# Nanobody variants against holo-[acyl-carrier-protein] synthase

The target was holo-[acyl-carrier-protein] synthase from Campylobacterota.

Target sequence: MIGIDIIKISRMGALLERFGSKAMGRFLSKDEIELVKNHKTASGFWAAKEACSKALGVGIGAECGFHDITIFKSSNGAPNIRLSQKIVKEFNVKSISLSITHDGEYAIAVVTIESTAANKI

Starting nanobody, numbered sequentially along the chain: QLQLVESGGGLVQAGGSMRLSCAASGSINNPYAGWHRQAPGKQRELVAAILGVVPLYDDSVKGRFTISRDNTKNTVYLQMNSLKVEDTAVYYCARENGIGFDDYTYWGQGTQVTVSS

Co-folded model of the target and the binder:
Amino acid sequence: MIGIDIIKISRMGALLERFGSKAMGRFLSKDEIELVKNHKTASGFWAAKEACSKALGVGIGAECGFHDITIFKSSNGAPNIRLSQKIVKEFNVKSISLSITHDGEYAIAVVTIESTAANKI
Amino acid sequence: QLQLVESGGGLVQAGGSMRLSCAASGSINNPYAGWHRQAPGKQRELVAAILGVVPLYDDSVKGRFTISRDNTKNTVYLQMNSLKVEDTAVYYCARENGIGFDDYTYWGQGTQVTVSS
């Protein structure tokens, strides 16, 4: 399963400047906010969570919320992603991978999810 | 051309409620919508926005106003409760169309909200 999302960095920046740091708490945990150095990073994390929900086929909502998806840094400093146990069990997730890039005015994220079919015999 | 039509404005007593609607003439596949207002002699200000499913509010309207979206109707709403005289303004909706080279913000013509004491 694959999902992709793109967002304009300046749009995220305008919203964060207008509505303050509480706006980040709407889609990021406290620990994730500590990883955000600028509006470019915030845009990347937004795109990553949207891409993840698209890869799951449900979008952000009752089945998968922003706080079911966690962005963190791996030991090599690269961004990585994990899902809550609820989501892992519900979707039979075996593995998840994330890539975030920034190109000019945009942040782009791709998430791939490997899942297993439910037992069928 | 994409067109936005605001509706639902008018006269209301302080403490009252009103719902504004912003209908787009075509499908909009962009996560952003905003409501701005402009009082006489003041600059236009953003009072509520929605990005994807995340609503954001100016402190002056938080707890009283609710922004929402119905993607099946290409419509964004602003529910305004506990209205105050200082909420009197022309209200404009803003939408964005597309991502990439054609990042254009579309504005409605505005709807007057008048709150009487």

All structures and binding effects were computed rather than measured, and may be mistaken.

## Variant 1: E96R

E96R reversed the charge of the binder's Glu96, a CDR3 residue that formed a salt bridge with target Arg11. As a result, predicted affinity fell sharply. The variant could not be placed reliably on the target, plausibly because an attraction had become a repulsion between two arginines.

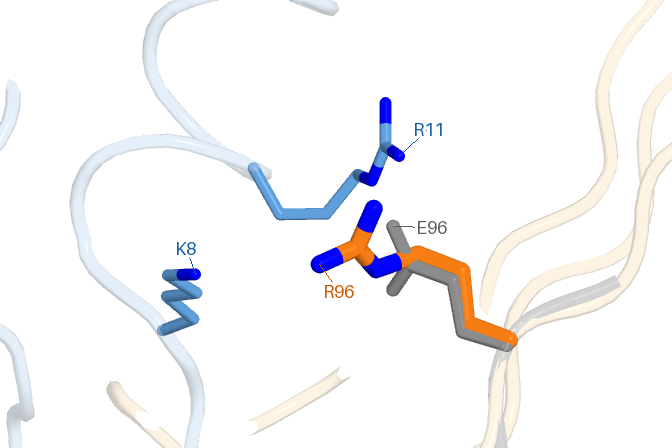
E96R overlaid on the earlier pose, with the old side chain gray, the new one orange, and target Lys8 and Arg11 blue. Each close-up shows one of several predicted models, with close polar atoms joined by dashes; the text counts only contacts that most of the models share.

## Variant 2: L51I

In CDR2, L51I replaced a leucine that lay against target Leu15 and Trp46. This form of the binder was predicted to grip far less tightly, and its position was uncertain. Isoleucine is just as nonpolar but branches nearer the backbone, suggesting that shape mattered here.

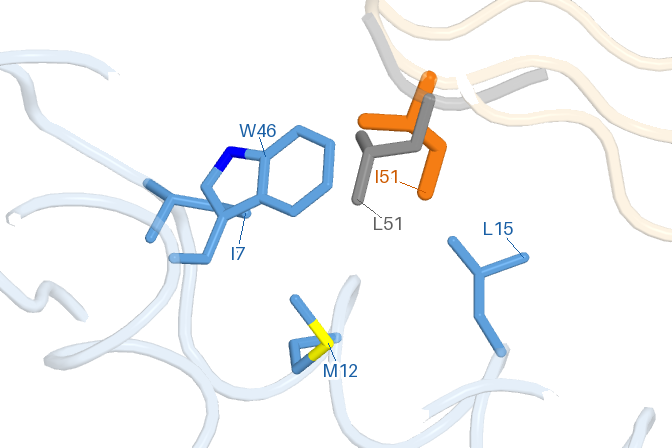
L51I overlaid on the earlier pose, with target Ile7, Met12, Leu15 and Trp46.

## Variant 3: Y32T

Y32T shortened CDR1's Tyr32, which rested on target Arg11 and Leu15. Grafting it onto the template, the best design so far, greatly loosened the modelled grip. No dependable complex emerged; threonine was probably too small to cover the same surface as the ring.

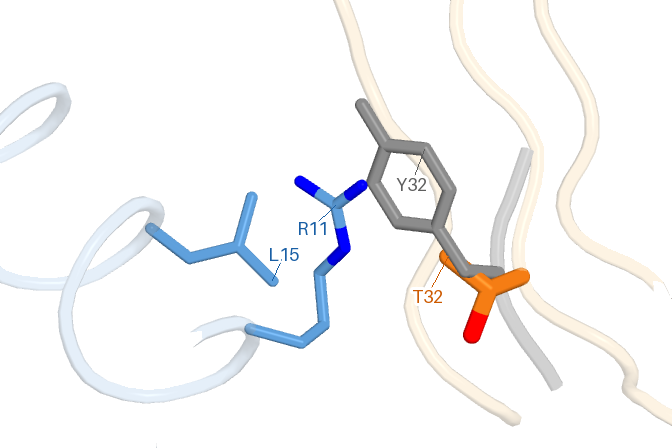
Y32T overlaid on the earlier pose, with target Arg11 and Leu15.

## Variant 4: G98L

G98L gave a side chain to CDR3's Gly98, which had no consistent target contact. Predicted binding went up, and this variant became the template. Leu98 only grazed target Tyr106, while binder Gly100 lost its backbone hydrogen bond to that residue. These contacts did not explain the gain, though replacing a flexible glycine may have steadied the loop.

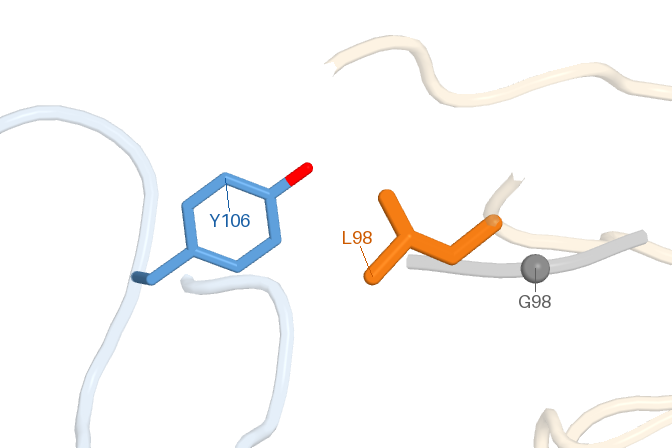
G98L, with target Tyr106.

## Variant 5: V54Q and D58Y

In CDR2, V54Q replaced a valine nestled against target Arg26, Trp46 and Phe66, while D58Y replaced an aspartate salt-bridged to target Arg18. With both edits, computed affinity dropped steeply, and the binding geometry was unresolved. A polar amide among aromatic rings, the loss of the ion pair, or both could have been responsible.

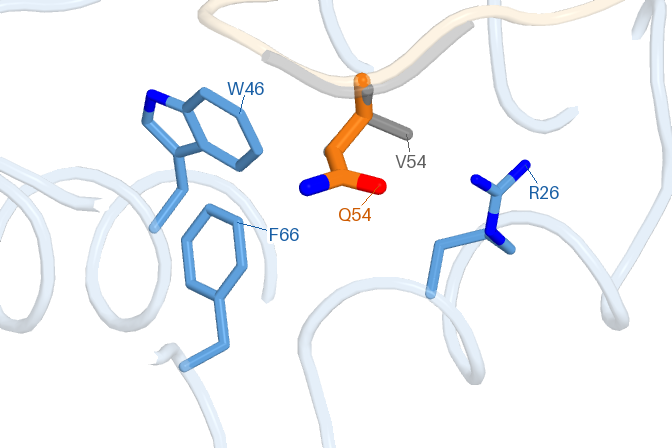
V54Q overlaid on the earlier pose, with target Arg26, Trp46 and Phe66.

## Variant 6: L51R

L51R put a charge at binder Leu51, which now touched target Ile7 as well as Leu15 and Trp46. The L51R form was predicted to hold the target much less tightly. Its contacts were uncertain, but burying arginine among nonpolar side chains would likely be costly.

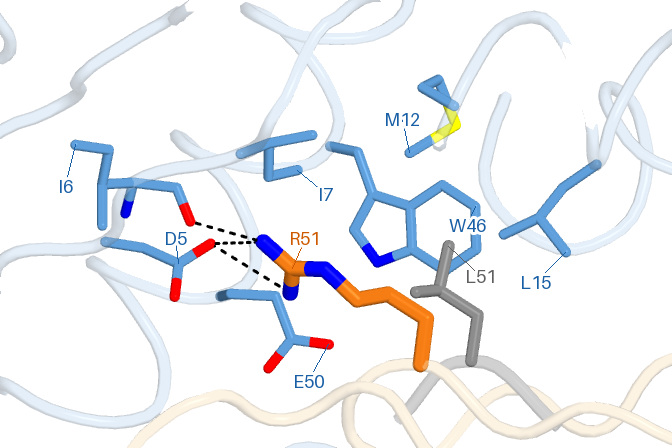
L51R, with target residues including Ile7, Leu15, Trp46 and Glu50.

## Variant 7: E96Y

E96Y exchanged the binder glutamate paired with target Arg11 for a neutral aromatic residue. Adding it to the template weakened the predicted grip severely and left no trustworthy placement. Tyrosine can stack against arginine, but that apparently could not substitute for the salt bridge.

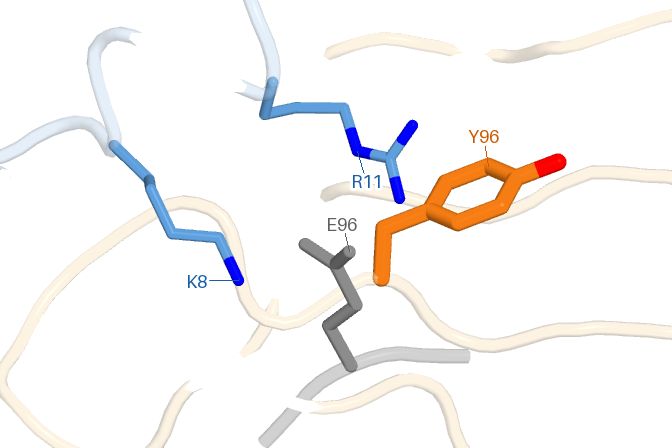
E96Y overlaid on the earlier pose, with target Lys8 and Arg11.

## Variant 8: Y32H

Y32H placed a smaller ring where binder Tyr32 met target Arg11 and Leu15. Modelled binding went far down, with no well-defined complex. Aromatic character alone seemed insufficient, perhaps because histidine offers less nonpolar surface.

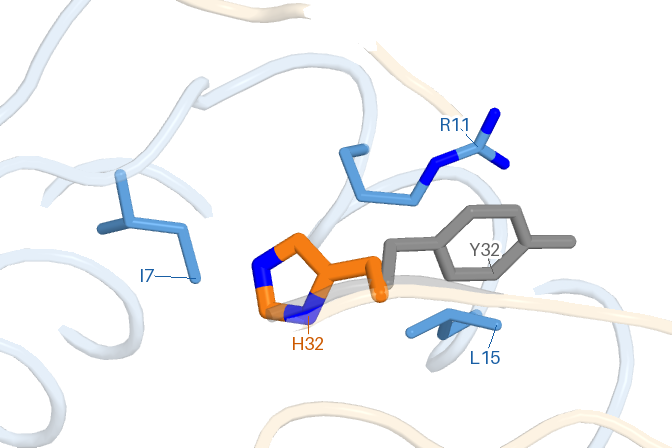
Y32H overlaid on the earlier pose, with target Ile7, Arg11 and Leu15.

## Variant 9: A49F

A49F enlarged CDR2's Ala49, which sat against target Phe19. The result was a large decrease in predicted affinity. No new contacts could be assigned with confidence; a space suited to a methyl group probably could not hold a phenyl ring.

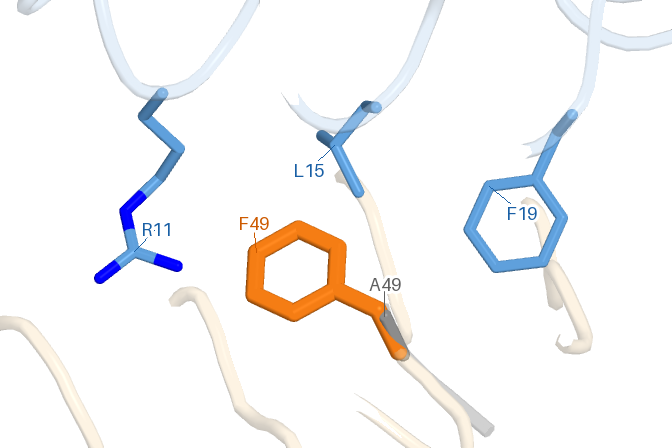
A49F, with target Arg11, Leu15 and Phe19.

## Variant 10: V54I

V54I added one carbon to binder Val54, which contacted target Arg26, Trp46 and Phe66. This form was predicted to grip less tightly. Ile54 kept those neighbours and reached target Phe27, but binder Ala49 lost contact with target Phe19. The extra bulk may have nudged CDR2 out of its seat.

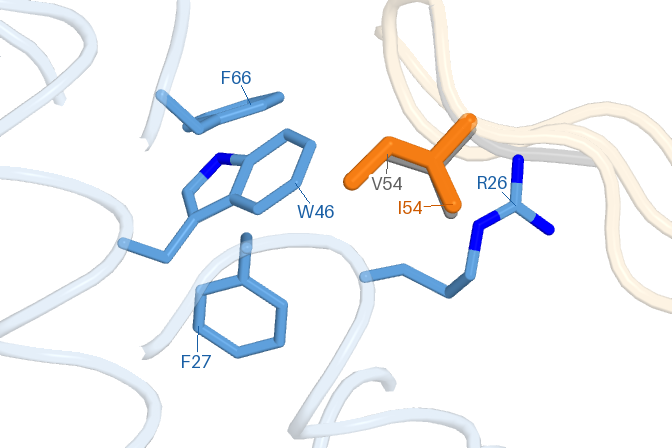
V54I, with target Arg26, Phe27, Trp46 and Phe66.

## Variant 11: A49E and Y57R

A49E and Y57R put charges at two CDR2 positions near target Phe19, which Ala49 pressed against and Tyr57 only brushed. Grafting the pair onto the template greatly loosened its computed grip and left its orientation unclear. Charge beside the phenyl ring was a plausible cause, though neither edit was tested alone.

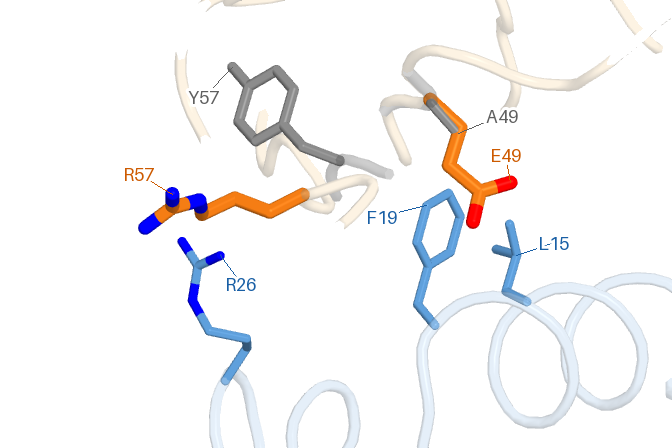
A49E and Y57R overlaid on the earlier pose, with target Leu15, Phe19 and Arg26.

## Variant 12: Y32L

Y32L swapped the binder ring lying on target Arg11 and Leu15 for an aliphatic side chain. Predicted binding fell a long way, and no reliable arrangement was found. Hydrophobicity without tyrosine's length and flat face appeared inadequate.

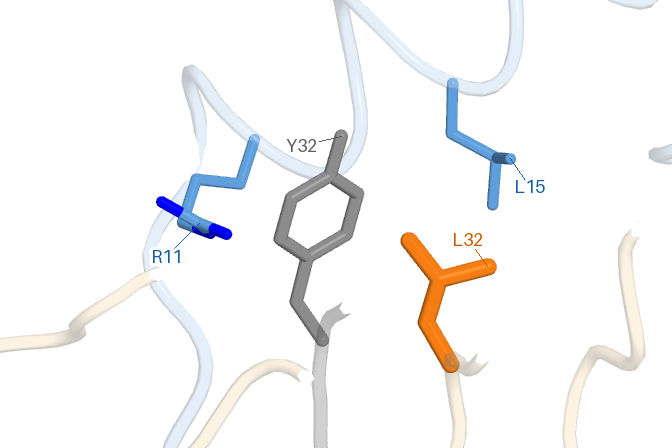
Y32L, with target Arg11 and Leu15.

## Variant 13: P55E and T105E

P55E replaced a CDR2 proline with a backbone hydrogen bond to target Arg26, and T105E replaced a CDR3 threonine with no regular target partner. As a result of the pair, predicted affinity increased, and both edits entered the template.

Binder Glu55 kept the backbone bond, while binder Glu105 formed a new salt bridge with target Arg11. That bridge was an attractive explanation, but added negative charge near Arg26 might also have helped, and the two effects were not separated.

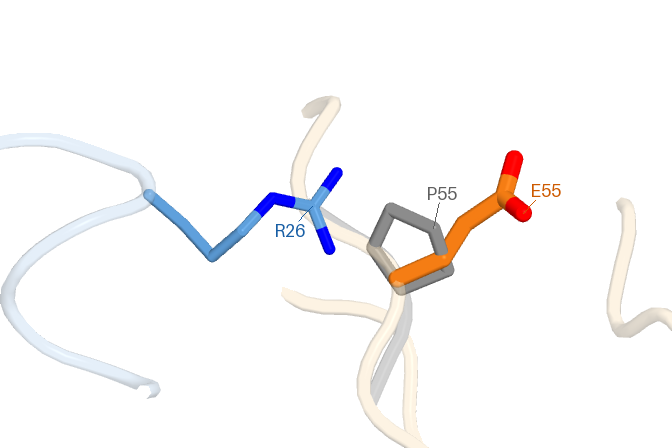
P55E, with target Arg26.

## Variant 14: Y32L

Y32L was applied to the updated template, where binder Tyr32 still met target Arg11 and Leu15. This form was predicted to grip far less tightly. Leu32 touched both residues, and binder Phe101 gained a backbone hydrogen bond to target Tyr106. However, binder Leu46 and Ala49 lost their packing against target Arg18 and Phe19, respectively. Tyrosine may therefore have helped seat the wider interface.

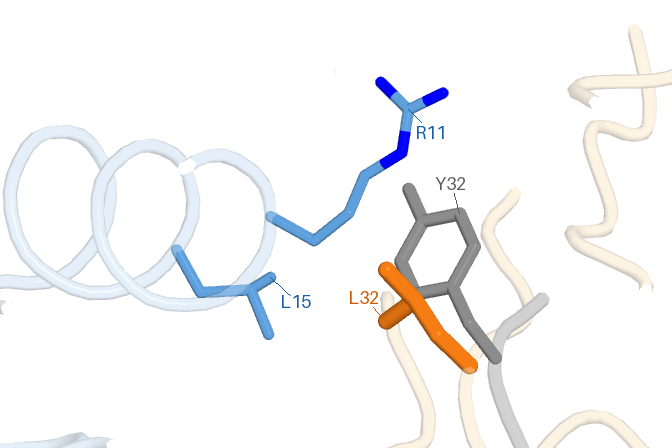
Y32L, with target Arg11 and Leu15.

## Variant 15: L56H

L56H altered CDR2's Leu56, which was tucked among target Leu15, Phe19 and Ala23. Introducing it into the template loosened the modelled grip drastically, leaving no credible binding mode. This nonpolar stretch of helix probably offered histidine's nitrogens nothing to replace the water they would lose.

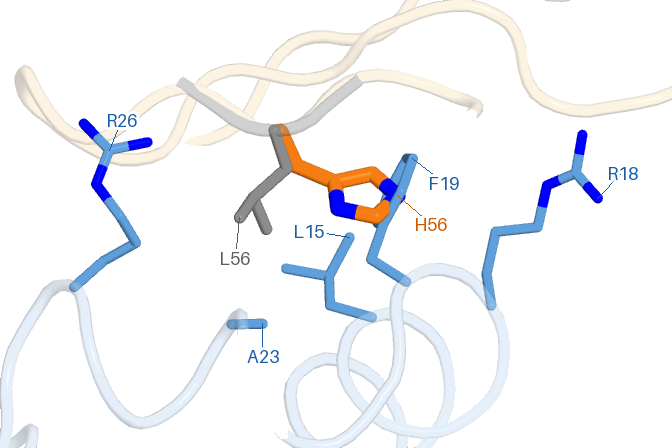
L56H overlaid on the earlier pose, with target residues including Leu15, Phe19 and Ala23.

## Variant 16: E96R

E96R was repeated now that binder Glu96 and Glu105 both paired with target Arg11. Predicted binding went down steeply, and the complex was poorly defined. The second glutamate apparently could not compensate for a charge reversal at position 96.

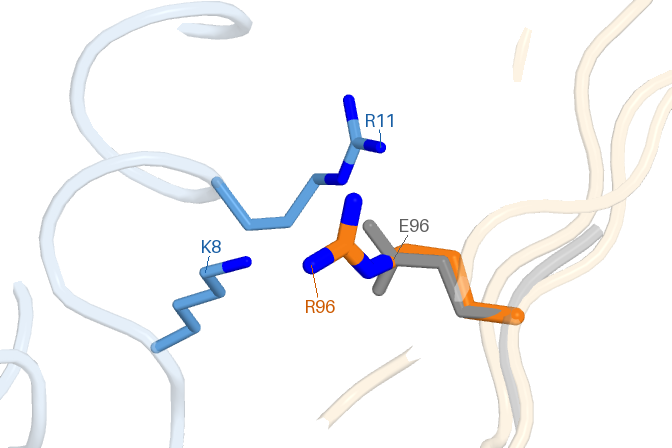
E96R overlaid on the earlier pose, with target Lys8 and Arg11.

## Variant 17: D102R

D102R reversed the charge of CDR3's Asp102, which made no lasting contact with the target. Computed affinity rose as a result, and the edit was carried forward. Arg102 merely skimmed target Tyr106, so direct contacts did not account for the improvement. Longer-range electrostatics or a change in loop shape may have contributed.

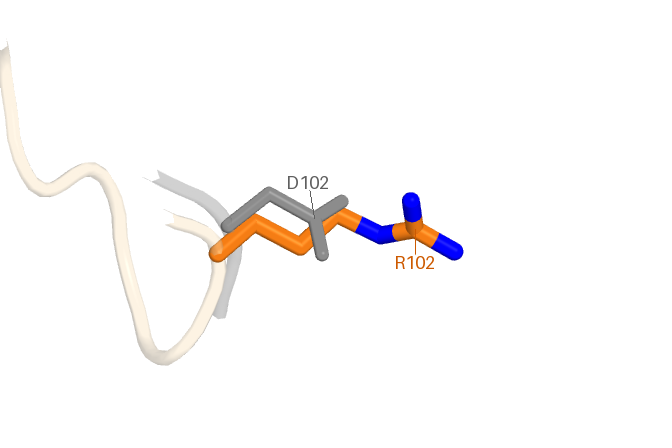
D102R, with no target residue close enough to be drawn.

## Variant 18: D103I

D103I replaced CDR3's Asp103, which lay against target Lys8 and formed a salt bridge with it. The D103I form was predicted to grip more tightly and became the template.

Ile103 settled against target Ile6, Ile7 and Tyr106 and made a backbone hydrogen bond to Tyr106. Binder Val53 also gained packing against target Phe66, as did binder Glu96 against target Arg11. Covering nonpolar surface on the target's strands probably repaid more than the lysine ion pair had provided.

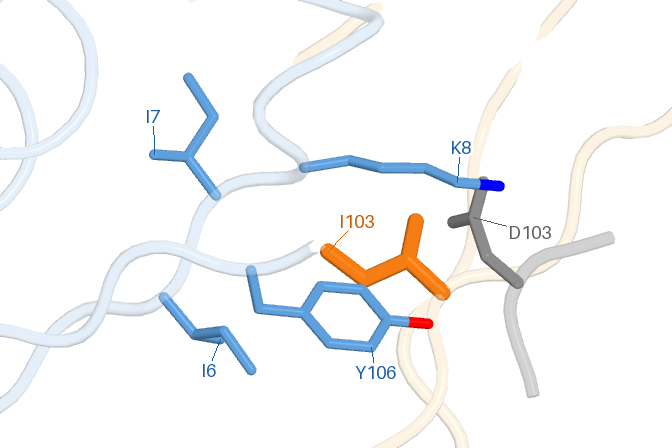
D103I, with target Ile6, Ile7, Lys8 and Tyr106.

## Variant 19: R102M

R102M exchanged binder Arg102, in glancing contact with target Tyr106, for a long neutral residue. Grafting it onto the template loosened the predicted grip, so arginine stayed. Met102 touched Tyr106 just as lightly, leaving the difference unexplained by contacts. A preference for positive charge, perhaps owing to the target's nearby Glu105, would fit both edits at this position.

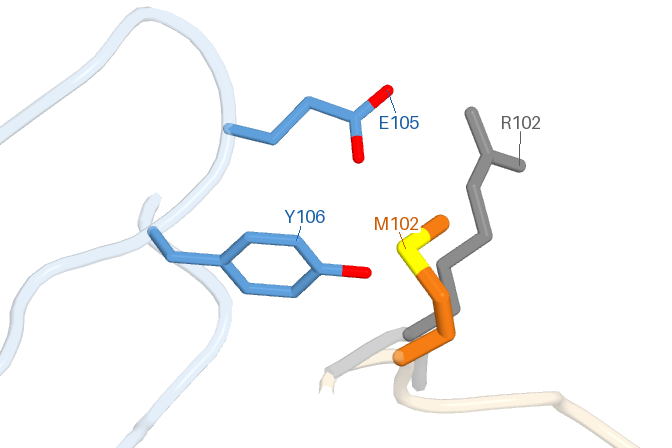
R102M, with target Glu105 and Tyr106.

## The final design and what the predictions favored

Variant 18 ranked best overall. It carried P55E, G98L, D102R, D103I and T105E, had a confidently modelled interface, and was predicted to bind far better than the starting nanobody.

Final sequence: QLQLVESGGGLVQAGGSMRLSCAASGSINNPYAGWHRQAPGKQRELVAAILGVVELYDDSVKGRFTISRDNTKNTVYLQMNSLKVEDTAVYYCARENLIGFRIYEYWGQGTQVTVSS

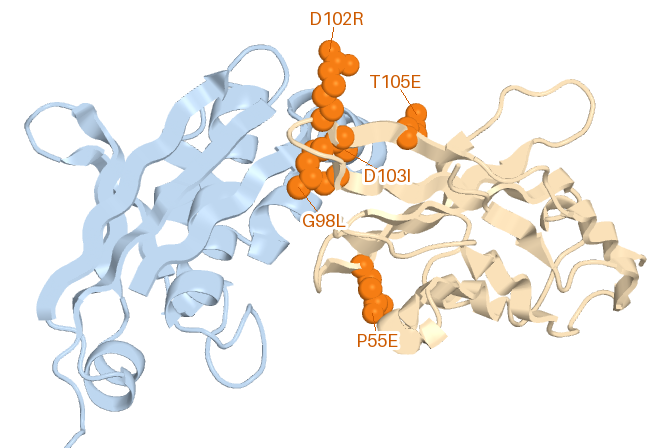
The final complex, with the target pale blue, the binder pale orange, and side chains that differ from the start as orange spheres.

The predictions favored closely fitted, largely nonpolar side chains against the target's helices. On the binder, that meant Tyr32's broad ring over target Arg11 and Leu15, a small Ala49 against target Phe19, Leu51 and Leu56 around target Leu15, and a compact Val54 against target Trp46 and Phe66. In CDR3 they favored aliphatic residues facing the target's strands, with Ile103 covering Ile6, Ile7 and Tyr106, and Leu98 reaching Ile6 in the final complex.

Around this core, the favored design met the target's arginines with acids. Binder Glu96 and Glu105 paired with Arg11, and binder Asp58 and framework Glu45 paired with Arg18, although only Glu96 was tested alone. Backbone hydrogen bonds also linked binder Leu46 to target Arg18 and binder Glu55 to target Arg26. Acids were not preferred everywhere: the bridge to target Lys8 was dispensable, and arginine ranked highest of the residues tried at binder position 102.

The changes to avoid, by these predictions, were removing the binder's acid at 96, replacing its tyrosine at 32, and putting charge, polarity or extra bulk into the CDR2 core. Even isoleucine in place of Leu51 or Val54 lowered predicted binding, so this surface appeared to select for shape as well as hydrophobicity.